Scientist: What surface does this antibody Fv cover?

Colleague: A patch of helices, strands and loops on the photolyase/cryptochrome alpha/beta domain of Xenopus laevis Cryptochrome DASH. The structures and binding changes are all computed, with no measurement to confirm them.

Scientist: The target sequence is: RVIICLLRNDLRLHDNEVLHWAHRNADQIVPLYCFDPRHYVGTHYFNFPKTGPHRLKFLLESVRDLRITLKKKGSNLLLRRGKPEEVIEDLVKQLGNVSAVTLHEEATKEETDVESAVKQACTRLGIKYQTFWGSTL

The starting Fv, numbered sequentially along each chain, is: VH: QVQLVQSGAEVKKPGASVKVSCKASGYNFKLNNMHWVRQAPGQGLEWMGRINLLLDIIKYAPRLQDRVTMTRDTSTSTVYMELSSLRSEDTAVYYCARQNFFRIRDFYWGQGTTVTVSS VL: DVVMTQSPLSLPVTLGQPASISCKSSQSLVDELGFSHLNWFQQRPGQSPRRLIYEVSNRSSGVPDRFSGSGSGTDFTLKISRVEAEDVGVYYCMQDHQDPDTFGQGTRLEIK

Modelled complex:
């Protein structure tokens, strides 16, 4: 049994209910971080977004720290470029035995839109959508 | 328990081909790299290639790419390595090895398959 | 191809004493996220290899804590704090940063 753990704004070290629940309920976990291509393609084909180099550097450092934390636990972090719901759907089809997608819920409009899209994908795929409330936003 | 069980020893003539199998048990087959590594008598280890089963990507060592073919059968959790146009220099023990992308403390090797190429 | 150079190639050691093996790569093994892709393998006589260390310093499952790795960039070291009889064998460093994966020549550790 495989559970996909979608990691988003929980890039920093903390008590992680998503990973804990996944470890208890699966033979194999797949921690996943998705880079939104709209934020990292500044012009239509050649550049990163014009959000500034400090934002990109901070994000990459945060992703590195998350991967370090996961590797200390004997796991890893899958990095993909794409919309989370599309990446997850492709992974579920590739793997064939995914039982759930789990993630922390977020309060912002942007993040609830992602959650709705992921939930709709899980419904189409017939897999469980399991969430936990974060303690901070 | 994770196990890699390889097919038995083979004796071949120069110019023939050999196909070695490696059956994996245990965790999800597709969440792995599967490597092939060979070791000629008295020599070190030579990487031959790998199959990334998650991305379905196969990479061959450039020195062997014209003669090696790696395949997989997901239904039997088995990977294969076929080496063609065998030469006496291909005499070696051939190992498969398994690297899980998300259980990174684990790395497993098959028992090895001795291939002898003699004229 | 990345060339991996080990030293020494032969390492006689007294039981209970430390051992140290050096590995140098012809290119940096550091990826864009700062991880170094250097591994150490042990092959006991007549056996398949087993991985001891991955990503420079992390022990694989079942590997005793007397084995440790260190280094960065292009220079790496495997240490055994107290050599035991079962440590006899050949030790290989290996990089999986850049295709093709490549091994060092091996270091033969023997009890003297």
């Amino acid at each position: 049994r495989v559970i996909i753990c979608l990691l988003r704004n929980d890039l920093r070290l903390h008590d992680n209910e998503v990973l804990h629940w996944a470890h208890r309920n699966a033979d194999q976990i797949v921690p996943l971080y998705c880079f939104d291509p709209r934020h990292y393609v500044g012009t239509h084909y050649f550049n990163f977004p014009k959000t500034g180099p400090h934002r990109l550097k901070f994000l990459l450092e945060s992703v590195r720290d998350l991967r370090i934390t996961l590797k200390k636990k004997g796991s890893n972090l899958l990095l993909r470029r794409g919309k989370p719901e599309e990446v997850i759907e492709d992974l579920v089809k590739q793997l064939g035995n995914v039982s759930a997608v789990t993630l922390h819920e977020e309060a912002t409009k942007e993040e609830t839109d992602v959650e709705s899209a992921v939930k709709q994908a899980c419904t189409r795929l017939g897999i469980k959508y399991q969430t936990f409330w974060g303690s901070t936003l | 328990q994770v196990q890699l069980v390889q097919s038995g020893a083979e004796v071949k003539k120069p110019g023939a081909s050999v196909k070695v199998s490696c059956k994996a048990s245990g965790y999800n087959f597709k969440l792995n790299n599967m490597h092939w590594v060979r070791q000629a008598p008295g020599q070190g280890l030579e990487w031959m290639g790998r199959i990334n089963l998650l991305l379905d990507i196969i990479k061959y060592a450039p020195r062997l790419q014209d003669r090696v073919t790696m395949t997989r059968d997901t239904s039997t959790s088995t990977v294969y390595m076929e080496l063609s146009s065998l030469r006496s220099e291909d005499t070696a023990v051939y190992y498969c090895a398994r690297q899980n992308f998300f259980r990174i403390r684990d790395f497993y090797w098959g028992q090895g398959t001795t291939v002898t190429v003699s004229s | 191809d990345v060339v991996m150079t080990q030293s020494p190639l032969s390492l006689p050691v007294t039981l209970g004493q430390p051992a140290s093996i050096s590995c140098k790569s012809s290119q940096s093994l550091v990826d864009e996220l700062g991880f170094s892709h250097l591994n150490w393998f042990q092959q006991r006589p007549g056996q398949s290899p087993r991985r001891l260390i991955y990503e420079v310093s992390n022990r694989s499952s079942g590997v005793p804590d007397r084995f440790s790795g260190s280094g960065s960039g292009t220079d790496f070291t495997l240490k055994i704090s107290r050599v035991e009889a079962e440590d006899v064998g050949v030790y290989y460093c290996m990089q999986d940063h850049q295709d093709p994966d490549t091994f060092g020549q091996g270091t033969r550790l023997e009890i003297k």

Each trial is compared with the parent, the best design so far. What do heavy-chain N100S and light-chain G34D do?

Colleague: The modelled interface holds about level, so the parent stays. Serine loses asparagine's hydrogen bond to target Q28, though heavy-chain Y27 now packs there. The aspartate finds no steady partner.

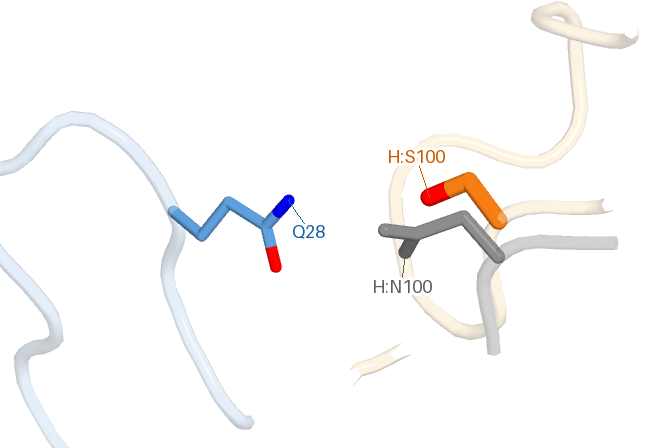
Heavy-chain N100S near target Q28, with the old side chain gray, the new orange and the target blue. Throughout, dashed lines are the polar contacts of just the one model drawn; the text goes by what most predictions agree on, which may be fewer bonds.

Scientist: And light-chain G34D alone?

Colleague: It is expected to reduce affinity. Glycine only grazes target R64, and aspartate forms no salt bridge there. Heavy-chain K30 also loses its packing against target L95, so the cost may be indirect.

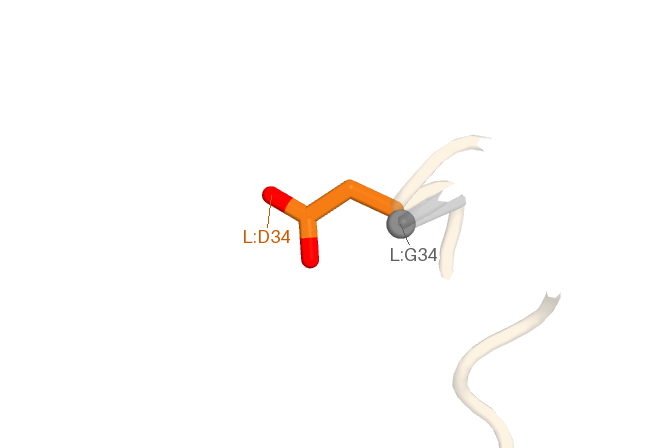
Light-chain G34D, with the old binder laid onto the new pose.

Scientist: What about heavy-chain R103G?

Colleague: The modelled interface deteriorates sharply. This CDR-H3 arginine rests against target Q28, and no reliable pose emerges without it. Glycine removes that packing and may loosen the loop.

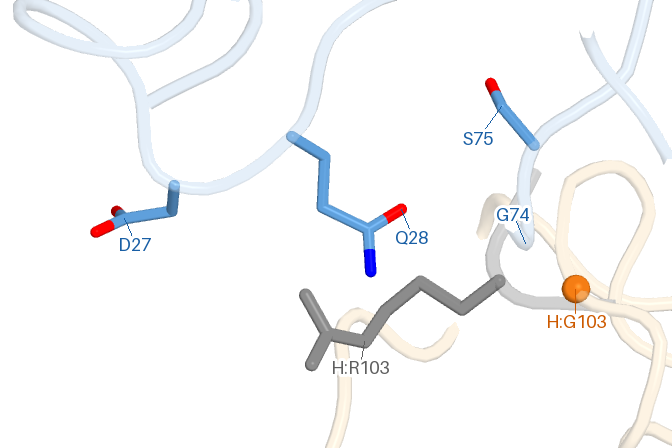
Heavy-chain R103G with target D27, Q28, G74 and S75.

Scientist: Heavy-chain F102Y and I104S, with light-chain E55W?

Colleague: They are predicted to destabilize the complex greatly, leaving its geometry uncertain. In the parent, heavy-chain F102 covers target V30, P31 and L78, while target K71 meets heavy-chain I104 and forms a salt bridge with light-chain E55. Disturbing any of these could be responsible.

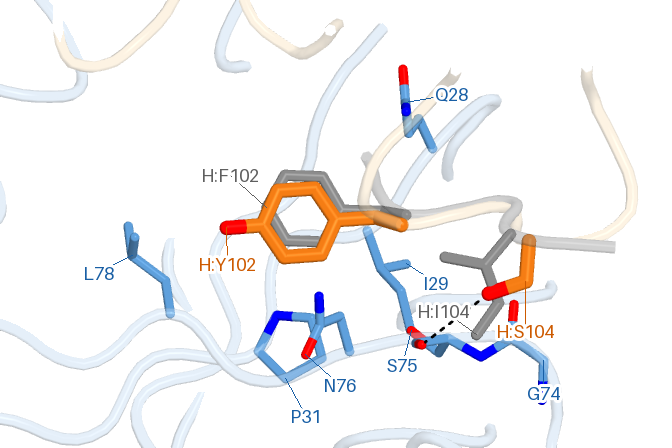
Heavy-chain F102Y and I104S with target P31, G74, N76 and L78.

Scientist: How do heavy-chain K30Q and R103Q fare?

Colleague: They are expected to enhance affinity, and this becomes the parent. Heavy-chain Q103 keeps the packing against target Q28, so positive charge seems unnecessary there. Heavy-chain Q30 loses lysine's hydrogen bond to the target Q94 backbone. These contacts don't explain the gain.

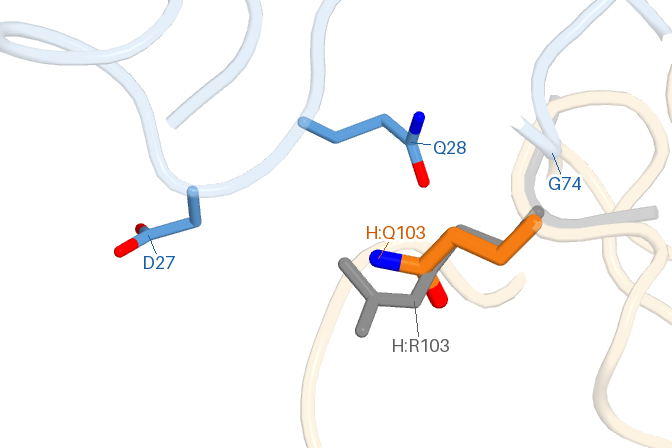
Heavy-chain R103Q with target D27, Q28 and G74.

Scientist: Next, heavy-chain L54S and R105Y?

Colleague: The modelled interface deteriorates badly, with no dependable pose. The parent's heavy-chain L54 bonds through its backbone to target Q94, and heavy-chain R105 hydrogen-bonds to the backbone of target K72 and K73. Tyrosine probably cannot reproduce arginine's bonding, but either mutation could be the cause.

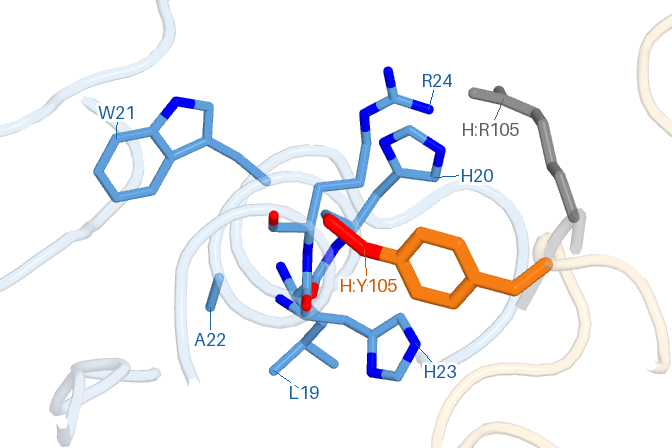
Heavy-chain R105Y with target L19 through R24, the old binder laid onto the new pose.

Scientist: What does heavy-chain I104T do?

Colleague: It is predicted to destabilize the complex. Threonine keeps the backbone hydrogen bond with target G74 and adds another, but loses isoleucine's packing against target K71. Heavy-chain R105 also releases target K72. Nonpolar contact seems worth more here than the added bond.

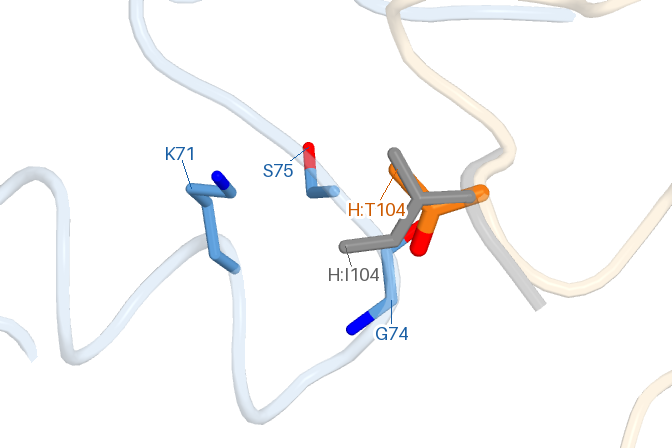
Heavy-chain I104T with target K71, G74 and S75.

Scientist: And heavy-chain Q30K, L55E and F101L?

Colleague: The modelled interface improves, and all three pass into the parent. The restored lysine regains the target Q94 backbone. In CDR-H2, glutamate forms a salt bridge with target R80, where leucine had no steady partner. Heavy-chain L101 keeps the backbone bond to target N76. The charge pair plausibly helps, though no trial isolates it.

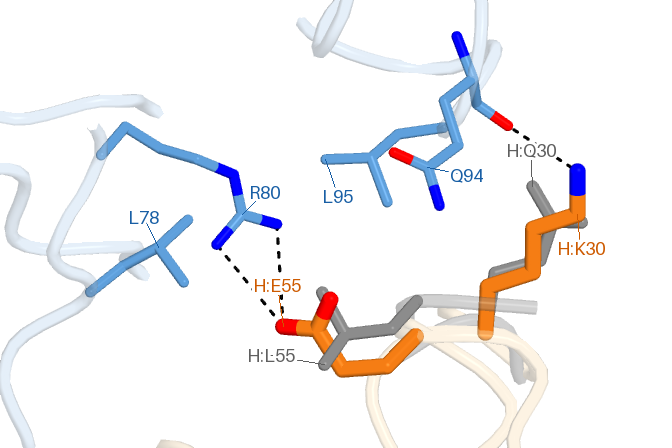
Heavy-chain Q30K and L55E with target L78, R80, Q94 and L95.

Scientist: Heavy-chain N28Q with light-chain Y54D?

Colleague: Predicted affinity is essentially unchanged, and the parent stays. Glutamine keeps target V2 and N97 and adds contacts with target L95. The framework aspartate loses tyrosine's faint touch on target G74, and the light-chain E55 salt bridge disappears. Gains and losses may cancel.

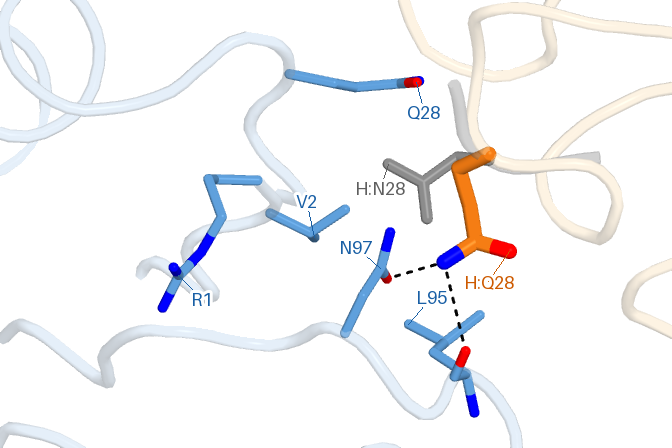
Heavy-chain N28Q with target V2, Q28, L95 and N97.

Scientist: What happens with heavy-chain N100T?

Colleague: It is predicted to stabilize the complex slightly and is carried forward. Threonine gives up the hydrogen bond to target Q28 and has no lasting contact. However, heavy-chain N28 gains bonds to target Q28 and L95, and heavy-chain F102 to target S75, while heavy-chain K30 and L101 lose theirs. The benefit may come from the loops resettling.

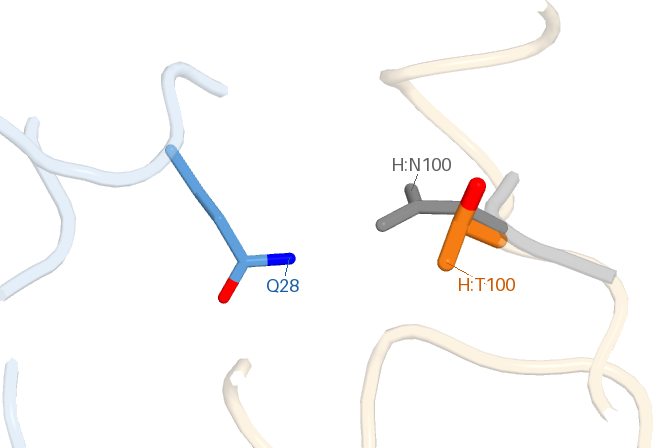
Heavy-chain N100T near target Q28.

Scientist: Heavy-chain N28M, L53Y and F102Y?

Colleague: Together they are expected to reduce affinity severely, and no pose is convincing. Methionine cannot replace asparagine's side-chain bonds to target L95 and N97. Tyrosine adds bulk at heavy-chain 53, which only brushed target Q94, and a hydroxyl at 102, which faced target V30 and L78. Their effects cannot be separated.

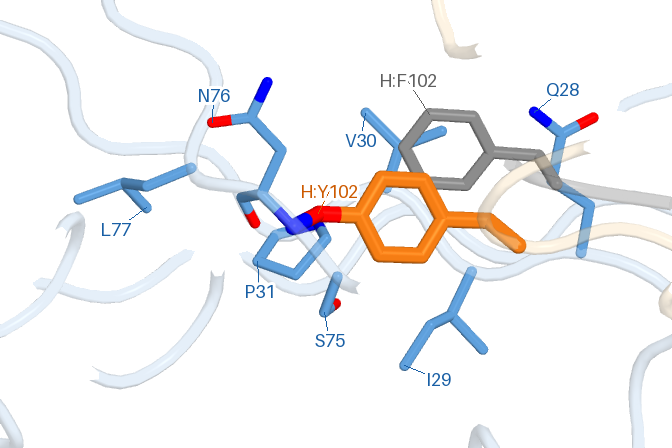
Heavy-chain F102Y with target V30, P31 and N76, the old binder laid onto the new pose.

Scientist: How about heavy-chain F102M and R105D?

Colleague: The modelled interface deteriorates greatly, and the binder shifts. Methionine still covers phenylalanine's patch, but aspartate loses arginine's bonds to the target K72 and K73 backbone. A carboxylate cannot donate hydrogen bonds to carbonyls, which may explain part of the loss.

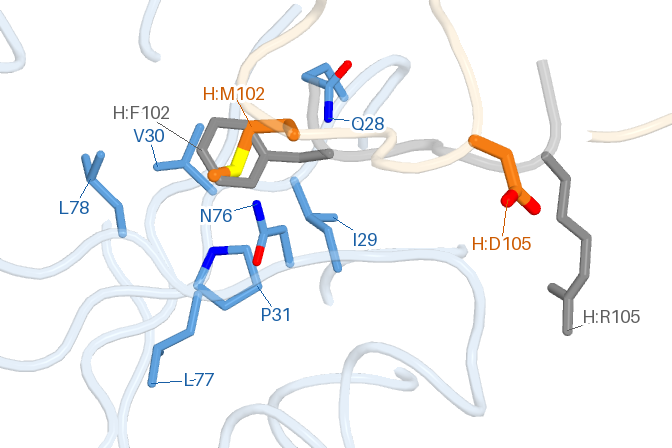
Heavy-chain F102M and R105D with target Q28, V30, N76 and L78.

Scientist: And heavy-chain K30T, L31I and L54F?

Colleague: This set is predicted to destabilize the complex strongly. Heavy-chain position 30 stays marginal, while isoleucine loses leucine's packing against target Q28 and V30. Phenylalanine adds packing against target L91, Q94 and L95, yet heavy-chain N28 loses its bond to target N97. Extra contact apparently fails to offset a disturbed CDR-H1.

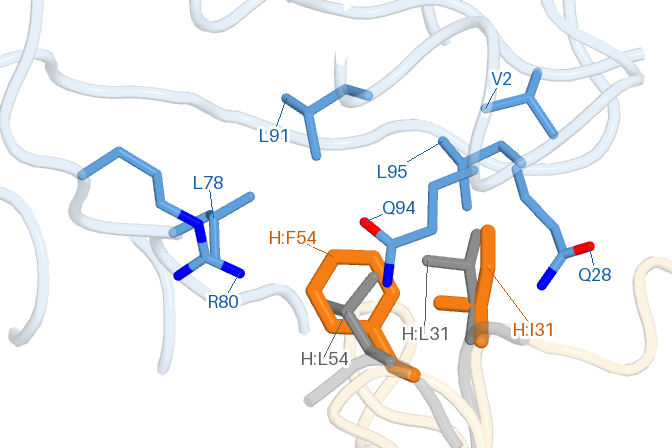
Heavy-chain L54F and L31I with target V2, L78, L91, Q94 and L95.

Scientist: What of heavy-chain L31H, E55W and I104M?

Colleague: They are expected to reduce affinity steeply, with no trustworthy pose. Histidine brings polarity where leucine met target V2, V30 and L95, tryptophan removes the charge paired with target R80, and methionine reshapes the side chain beside target K71. Any could contribute.

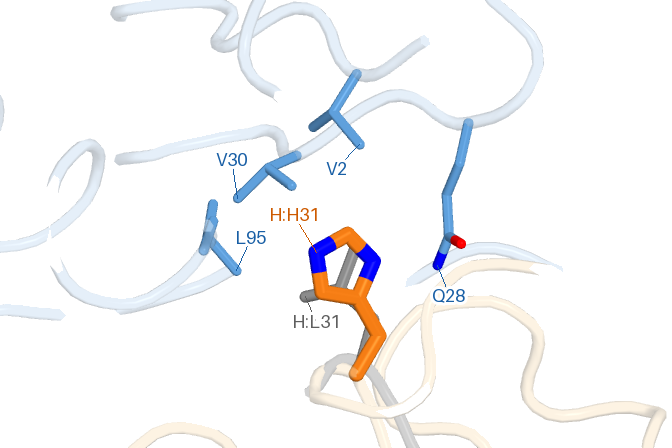
Heavy-chain L31H with target V2, Q28, V30 and L95.

Scientist: Heavy-chain I104P?

Colleague: The modelled interface deteriorates. Proline touches target G74 and S75, but loses isoleucine's packing against target K71 and its backbone bond with G74. Proline's lack of an amide hydrogen probably contributes.

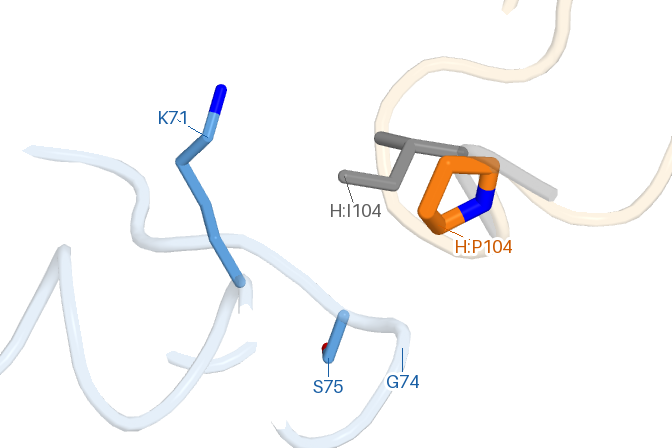
Heavy-chain I104P with target K71, G74 and S75.

Scientist: Heavy-chain Q103S and R105S, with light-chain E32Q?

Colleague: They are predicted to destabilize the complex severely, leaving no credible pose. In the parent, heavy-chain Q103 bonds to target D27 and Q28, and heavy-chain R105 to target K72 and K73. Serines are probably too short for this. Light-chain E32 only skims target R64, though its mutation could also matter.

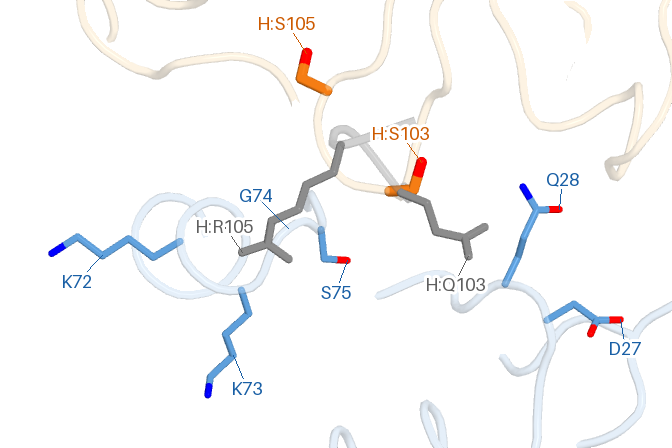
Heavy-chain Q103S and R105S with target D27, Q28, K72 and K73.

Scientist: Which design comes out best?

Colleague: This one: VH: QVQLVQSGAEVKKPGASVKVSCKASGYNFKLNNMHWVRQAPGQGLEWMGRINLLEDIIKYAPRLQDRVTMTRDTSTSTVYMELSSLRSEDTAVYYCARQTLFQIRDFYWGQGTTVTVSS VL: DVVMTQSPLSLPVTLGQPASISCKSSQSLVDELGFSHLNWFQQRPGQSPRRLIYEVSNRSSGVPDRFSGSGSGTDFTLKISRVEAEDVGVYYCMQDHQDPDTFGQGTRLEIK

It carries heavy-chain L55E, N100T, F101L and R103Q, with K30 restored. Together they are expected to enhance affinity greatly over the start, and the interface is modelled with confidence.

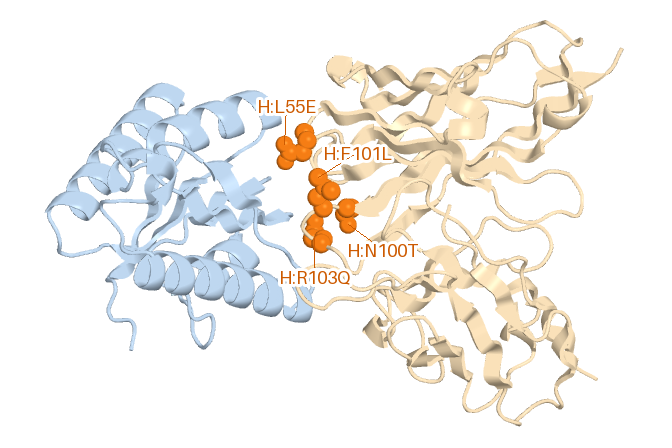
The final complex, target pale blue and binder pale orange, with side chains that differ from the start as orange spheres.

Scientist: So what does this target want from a binder?

Colleague: The predictions favor nonpolar packing from heavy-chain L31 against target V2, V30 and L95, heavy-chain F102 against target V30 and L78, and heavy-chain I104 against target K71. Light-chain L33 and F35 cover the helix around target I68.

Around these, they favor hydrogen-bonding amides at heavy-chain 28 and 103, and arginine at heavy-chain 105 to reach the target backbone. Glutamate suits position 55 of both chains, the heavy-chain one pairing with target R80 and the light-chain one with target K71. Threonine has a slight edge at heavy-chain 100.

Single mutations argue against glycine at heavy-chain 103, threonine or proline at heavy-chain 104, and aspartate at light-chain 34. Replacing heavy-chain L31, F102 or R105 also looks risky, although that evidence comes only from combined mutations.